An arginine sits among the phenylalanines of this site, a positive charge on a largely hydrophobic, helical surface. The target is a CHAT domain-containing protein from Pseudomonadota, and the binder is a 63-residue minibinder that meets it with two helices.

Target sequence, possibly one domain of the protein: MFNGVRVFDTVLDGKNTRDMVSRNSADFWKPFCKSAGWNFNYERIHSLNDLKYFFSKKIKEDIIIFSGHGNENGFYFSNGDCLDKNTDTFIPEKNHGKVIIFSSCLIGNNECTSKALKAFFSAEALFSYRHLMSDRFCFLNESILLSSIEHKFNRGKNSFTENDFREFQTQTNFMKNMNEKHVKLHPMVMF

Starting binder: MLEQQRAERIQMLFDLLAAINAAEEANSSRAEIKRLFDRFTEVAIEIVAVLKEIRRIDEELGS

The predicted pose of the binder on its target:
Amino acid sequence: MFNGVRVFDTVLDGKNTRDMVSRNSADFWKPFCKSAGWNFNYERIHSLNDLKYFFSKKIKEDIIIFSGHGNENGFYFSNGDCLDKNTDTFIPEKNHGKVIIFSSCLIGNNECTSKALKAFFSAEALFSYRHLMSDRFCFLNESILLSSIEHKFNRGKNSFTENDFREFQTQTNFMKNMNEKHVKLHPMVMF
Amino acid sequence: MLEQQRAERIQMLFDLLAAINAAEEANSSRAEIKRLFDRFTEVAIEIVAVLKEIRRIDEELGS
């Protein structure tokens, strides 16, 4: 059963606040989730301790989106903390089995990183990007992915399979042209 | 046909992204950039709606 989206946003204004205002993930996800009729919650976080705080309580939503900076080694918080393969923070069982989406660059470039993060969350599925990405293309790609996941969950299936992901990639084939490299690969990876 | 609607909406989205990039490069106001991004969000919602309808029709014809 599809029970909505929680966004954890750790992209703070850098030295150029104009860009950060135009990239606020809530400005996209709030109207999108309202249009879809989905539960939506938005949390601004700054550290691994903030993550631990929120995950110590039952999160109602089935989908967790992390919006922020990523690289091949992990996901970065605005205070400089990194969620990576070496992080040993406990995630309580009440929050296992979520679908996790890293709306950030490069975490999918190294499958060891994404697999470690999947294990950290005990996730049903984890999605990440293999390439550098514009945040606006990520929003589009992720909104289409969520529609595909909702479709499967509403048909009584409790999982999103590799075949389901390949169908999604076909529907979003135009995304192959959205990375900054000459490589023509769909940017999203599923674990 | 819904496939034509999908193509038109995707082209609108690319045009909006180009406009946002141009506005940022020209140091346009925060209000103008936000207006363009709100329009981008509306088009993205429309693209998802079209894809959902295509999926629904494909299942009816393939069932």

Every structure and every verdict on binding here comes from computation, with no experiment behind it. Each candidate carries one mutation and is compared with the baseline, the best design so far. Mutations are always in the binder, and they are carried forward only when the candidate ranks better.

## Candidate 1: position 10

We begin in the first helix with I to V at position 10, where the isoleucine rests against the target's F174. The ranking hardly moves. Valine still reaches F174, which suggests that this contact can spare a carbon.

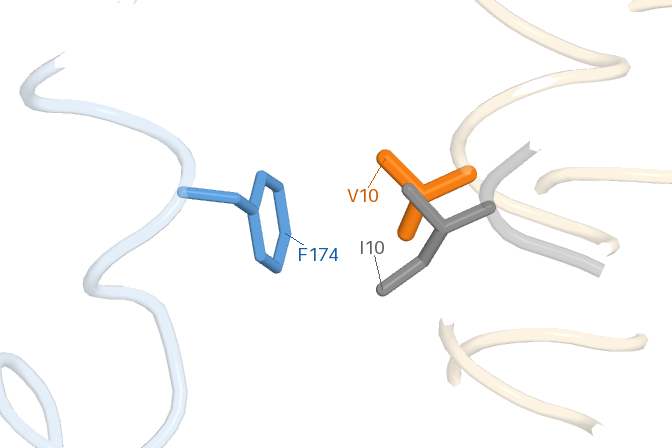
I to V at position 10 beside target F174, with the old side chain in gray, the new one in orange and the target's residues in blue. Each close-up shows one of several predicted models, with close polar atoms joined by dashes; the discussion ignores those that don't recur across predictions.

## Candidate 2: position 17

The binder's L17 lies against the target's R136, the arginine among the phenylalanines, and its neighbor F137. With L to F at position 17, the model sees neither gain nor loss. The ring keeps both partners and adds target S134, while binder F40 loses touch with target F28. Extra bulk seems to offer no net benefit.

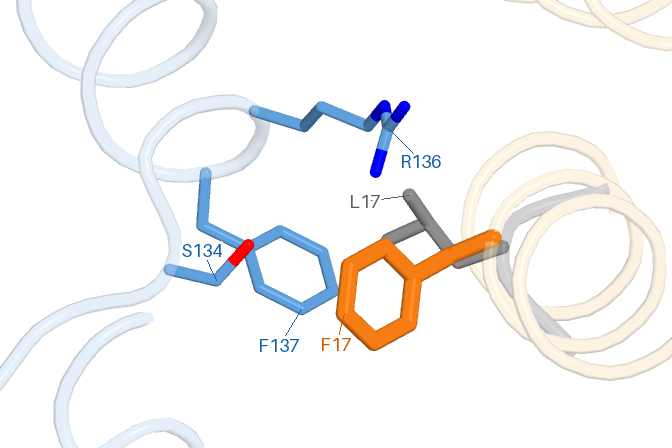
L to F at position 17, with target S134, R136 and F137.

## Candidate 3: position 27

N to S at position 27 alters a loop residue that hydrogen bonds to the target's R18. This candidate ranks about level with the baseline. Serine makes no lasting contact with the target, so that hydrogen bond probably contributes little.

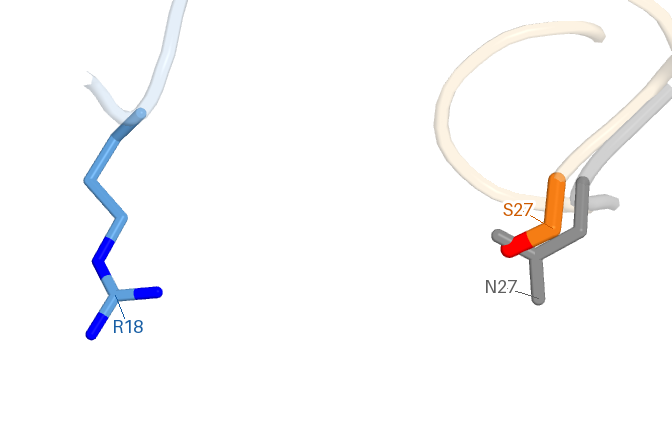
N to S at position 27, near target R18.

## Candidate 4: position 24

In the first helix, binder E24 forms a salt bridge with target R136 and a hydrogen bond with S22, though it sits near the like charge of D19. The mutation is E to W at position 24, and the result is a predicted loss.

Tryptophan leans on the target's R18 and V21 instead. Binder F37 also picks up V21 and gives up target D27, F28 and F139. Both the missing polar bonds and this disturbed packing may contribute.

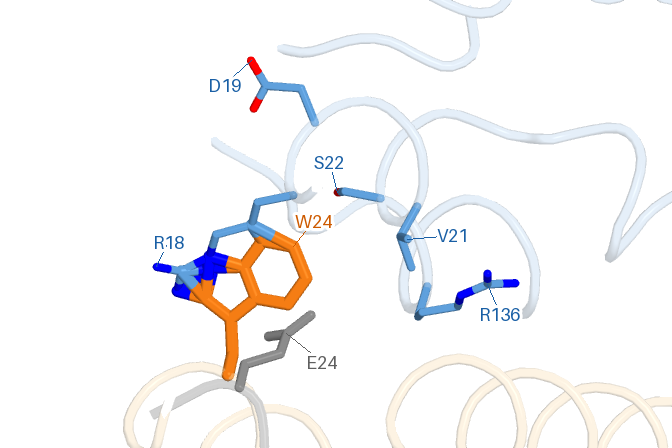
E to W at position 24, with target R18, D19, V21, S22 and R136.

## Candidate 5: position 51

In the second helix, L to I at position 51 reshapes a side chain that touches the target's I144. The prediction is essentially unchanged. Isoleucine meets the same partner, so the location of the branch appears unimportant.

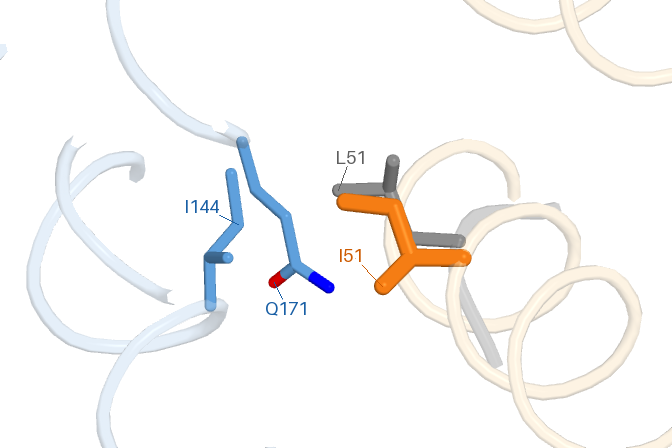
L to I at position 51, with target I144 and Q171.

## Candidate 6: position 55

R to P at position 55 replaces an arginine that lies along the target's H151. By the model, this candidate is far less likely to bind. Proline only grazes target Q171, and binder F40 and I47 lose their respective contacts with target F28 and L140. Proline lacks the backbone amide hydrogen that a helix uses for bonding, so it may distort the second helix as well as remove a contact.

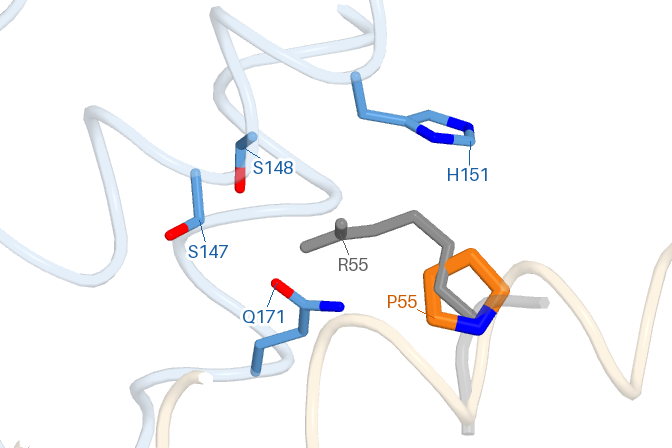
R to P at position 55, with target S147, S148, H151 and Q171.

## Candidate 7: position 10

We return to the isoleucine facing target F174, with I to L at position 10. No clear difference in rank follows. Leucine holds the contact as valine does, suggesting that several aliphatic shapes suit this ring.

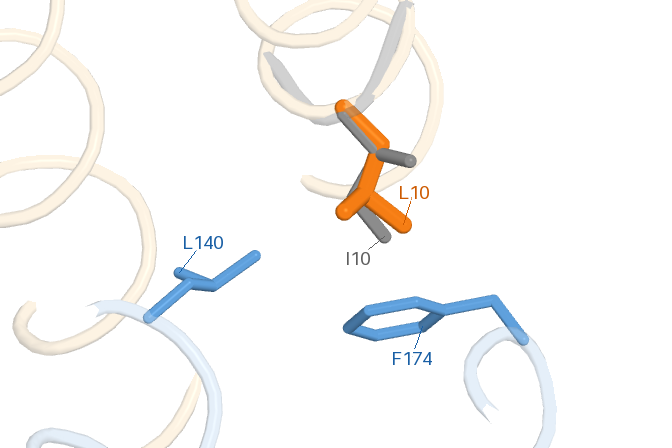
I to L at position 10, with target L140 and F174.

## Candidate 8: position 48

The binder's V48 nestles among the target's F32, S143 and I144. V to T at position 48 swaps one methyl group for a hydroxyl, and the candidate ranks worse.

Threonine touches the same residues, although binder I47 slips off target L140. The likely cost is polarity: a hydroxyl in mostly nonpolar surroundings gives up water without an equally good partner in return.

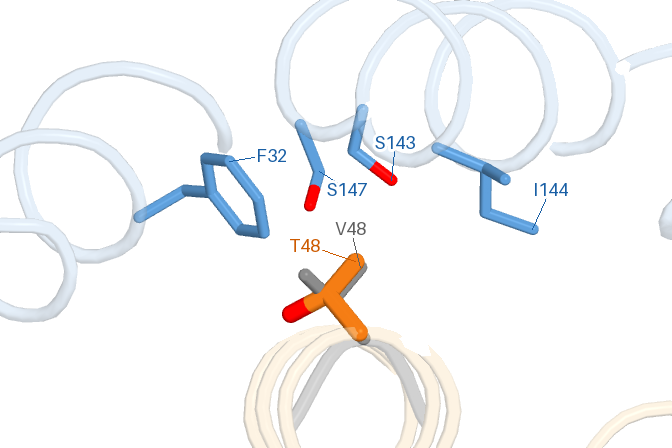
V to T at position 48, with target F32, S143, I144 and S147.

## Candidate 9: position 59

E to D at position 59 shortens an acid that hydrogen bonds to the target's H151 and pairs with its R155. Binding is predicted to be about as likely as before. Aspartate preserves both interactions, so either length seems able to put the charge within reach. The starting design is still the baseline.

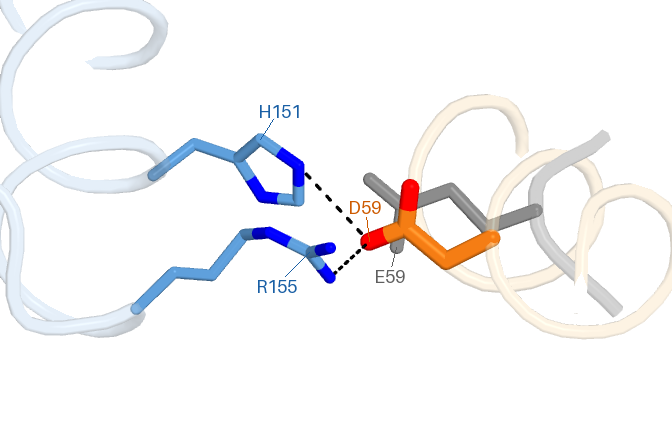
E to D at position 59, with target H151 and R155.

## Candidate 10: position 44

Midway along the second helix, binder A44 touches only the target's F28. A to V at position 44 brings a predicted gain and is carried into the new baseline.

Valine reaches target F28, F32 and L140, and binder F40 now meets F139. Its added methyl groups probably fill hydrophobic space that alanine leaves empty. The gain comes even though binder I47 leaves target L140 and binder K52 loses its salt bridge to target E150.

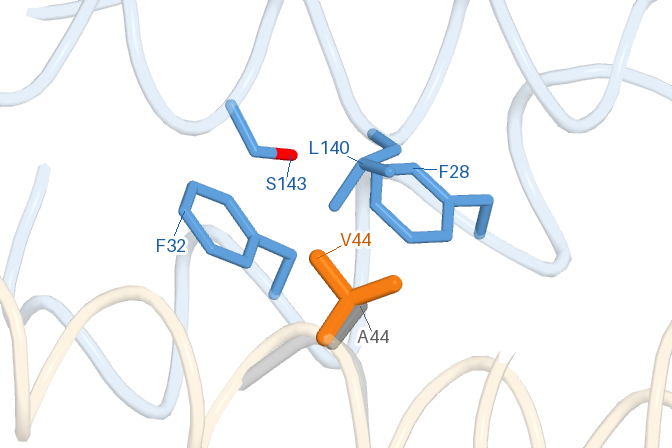
A to V at position 44, with target F28, F32, L140 and S143.

## Candidate 11: position 24

In this baseline, binder E24 forms salt bridges with the target's R23 and R136. E to Y at position 24 makes the design less likely to bind, by the model. Tyrosine rests on target R18 and makes neither bridge. As with tryptophan, a neutral ring seems a poor exchange for an acid near these arginines.

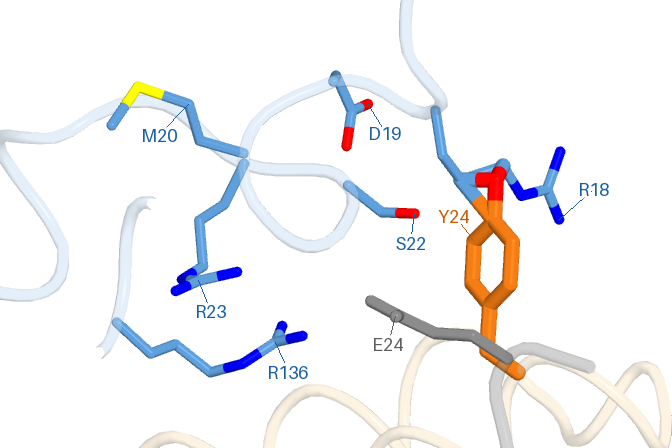
E to Y at position 24, with target residues including R18, R23 and R136.

## Candidate 12: position 51

L to I at position 51 now comes with V44 in place, the leucine still lying against target I144. Again the ranking holds steady. Isoleucine keeps that contact, and binder F14 and I47 regain target F137 and L140, respectively. Added contacts need not mean a better prediction.

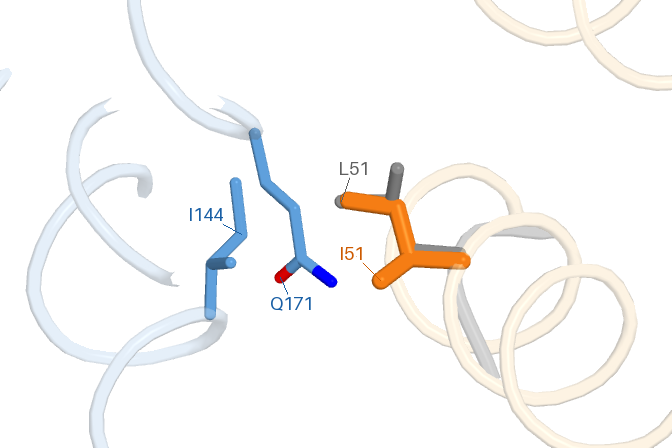
L to I at position 51 in the V44 design, with target I144 and Q171.

## Candidate 13: position 45

The binder's I45 sits against the target's F32 and S35. I to Y at position 45 produces a large predicted loss.

Tyrosine contacts target P31 and F32 and hydrogen bonds to the backbone of F28 and F32. It no longer touches S35, and binder F40 loses target F139. The rigid ring may fit awkwardly against the target helix, but the contacts alone do not explain so steep a drop.

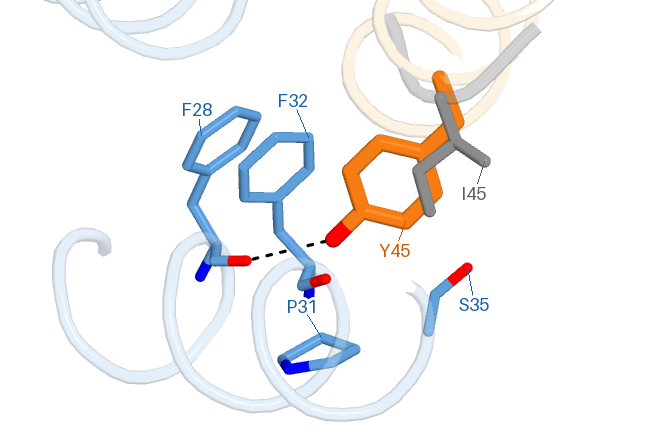
I to Y at position 45, with target F28, P31, F32 and S35.

## Candidate 14: position 17

L to D at position 17 puts an acid where leucine touches the target's R136 and F137. The model finds this candidate more likely to bind, and D17 joins V44 in the baseline.

Aspartate forms a salt bridge with R136 while staying against F137, and binder N21 adds a hydrogen bond to R136. Binder E24 gives up its own bridge to that arginine, and some hydrophobic contacts shift. Since phenylalanine at 17 makes no difference, matching the arginine's charge probably matters more than covering it.

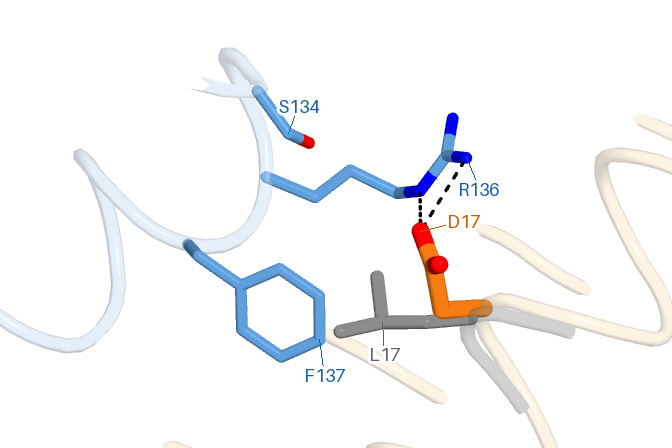
L to D at position 17, with target S134, R136 and F137.

## Candidate 15: position 45

Next is I to K at position 45, replacing the isoleucine beside target F32 and S35. It ranks alongside the baseline. Lysine keeps both partners and adds P31, while binder T41 loses P31 and binder V44 loses F32. Its flexible carbon chain can plausibly stand in for isoleucine where a stiff ring cannot, though tyrosine is compared on an earlier baseline.

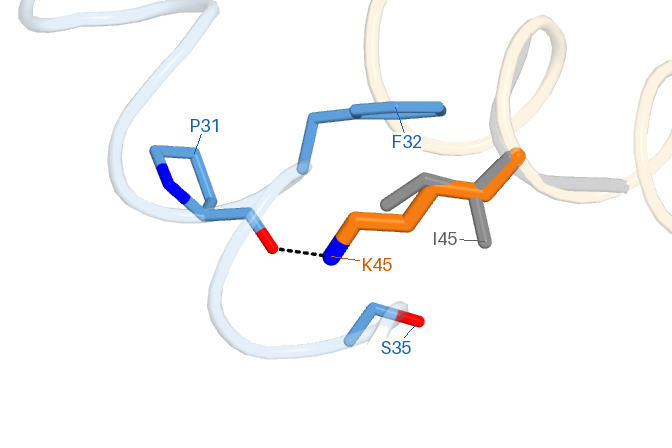
I to K at position 45, with target P31, F32 and S35.

## Candidate 16: position 40

F to Y at position 40 adds a hydroxyl to a ring lying against the target's R136. The predicted effect is negligible. Tyrosine keeps the contact and hydrogen bonds to the backbone of R136, a bond that may only repay the cost of taking the hydroxyl out of water.

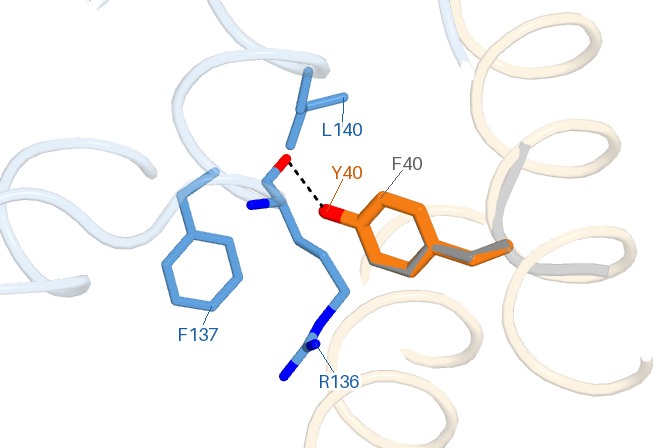
F to Y at position 40, with target R136, F137 and L140.

## Candidate 17: position 47

The binder's I47 rests on the target's L140. With I to L at position 47, the candidate ranks better, so the baseline now carries D17, V44 and L47.

Leucine itself only brushes target L140, I144 and F174, which does not explain the gain. Elsewhere, binder R6 hydrogen bonds to the backbone of target Q171, binder L51 meets Q171, and binder R55 hydrogen bonds to target H151. Leucine generally suits helices better than isoleucine does and may let the binder settle differently.

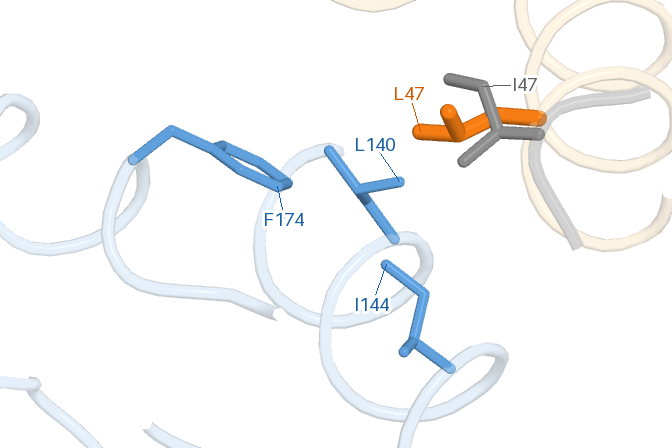
I to L at position 47, with target L140, I144 and F174.

## Candidate 18: position 10

On this baseline, I to V at position 10 again trims the side chain touching target F174. The model rates the two designs about equally, and isoleucine stays. Valine retains the contact, consistent with a tolerant position.

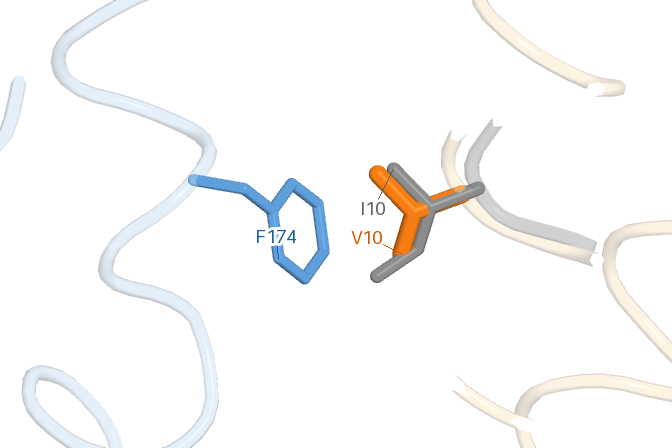
I to V at position 10 in the L47 design, with target F174.

## What the predictions favor

The best design combines L to D at position 17, A to V at position 44 and I to L at position 47. It ranks far better than the start, and its interface is predicted with confidence.

Final binder: MLEQQRAERIQMLFDLDAAINAAEEANSSRAEIKRLFDRFTEVVIELVAVLKEIRRIDEELGS

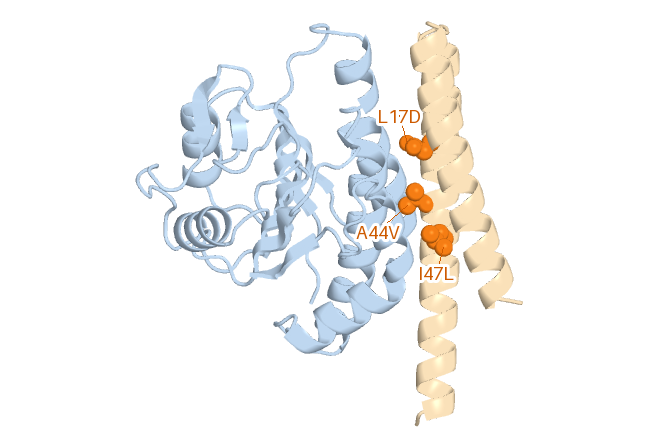
The final complex, with the target in pale blue, the binder in pale orange and the side chains that differ from the start as orange spheres.

The predictions favor a nonpolar face on the second helix, where binder F37, T41, V44, I45 and V48 cover the target's patch around F28 and F32. Valine is preferred to alanine at 44 and to threonine at 48. Position 45 accepts isoleucine or lysine, and leucine is favored at 47, perhaps indirectly. On the first helix, I10, L13 and F14 extend the hydrophobic contact to the target's F174, L140, F137 and M178. Positions 10 and 51 tolerate similar aliphatic residues.

Around the target's R136, the model favors an acid at binder position 17, with N21 alongside and either phenylalanine or tyrosine at 40. At the far end, binder R55 meets target H151, and either acid at 59 pairs with target R155.

The predictions argue against large aromatics in place of E24 and against a hydroxyl at 48, and most strongly against tyrosine at 45 and proline within the helix at 55.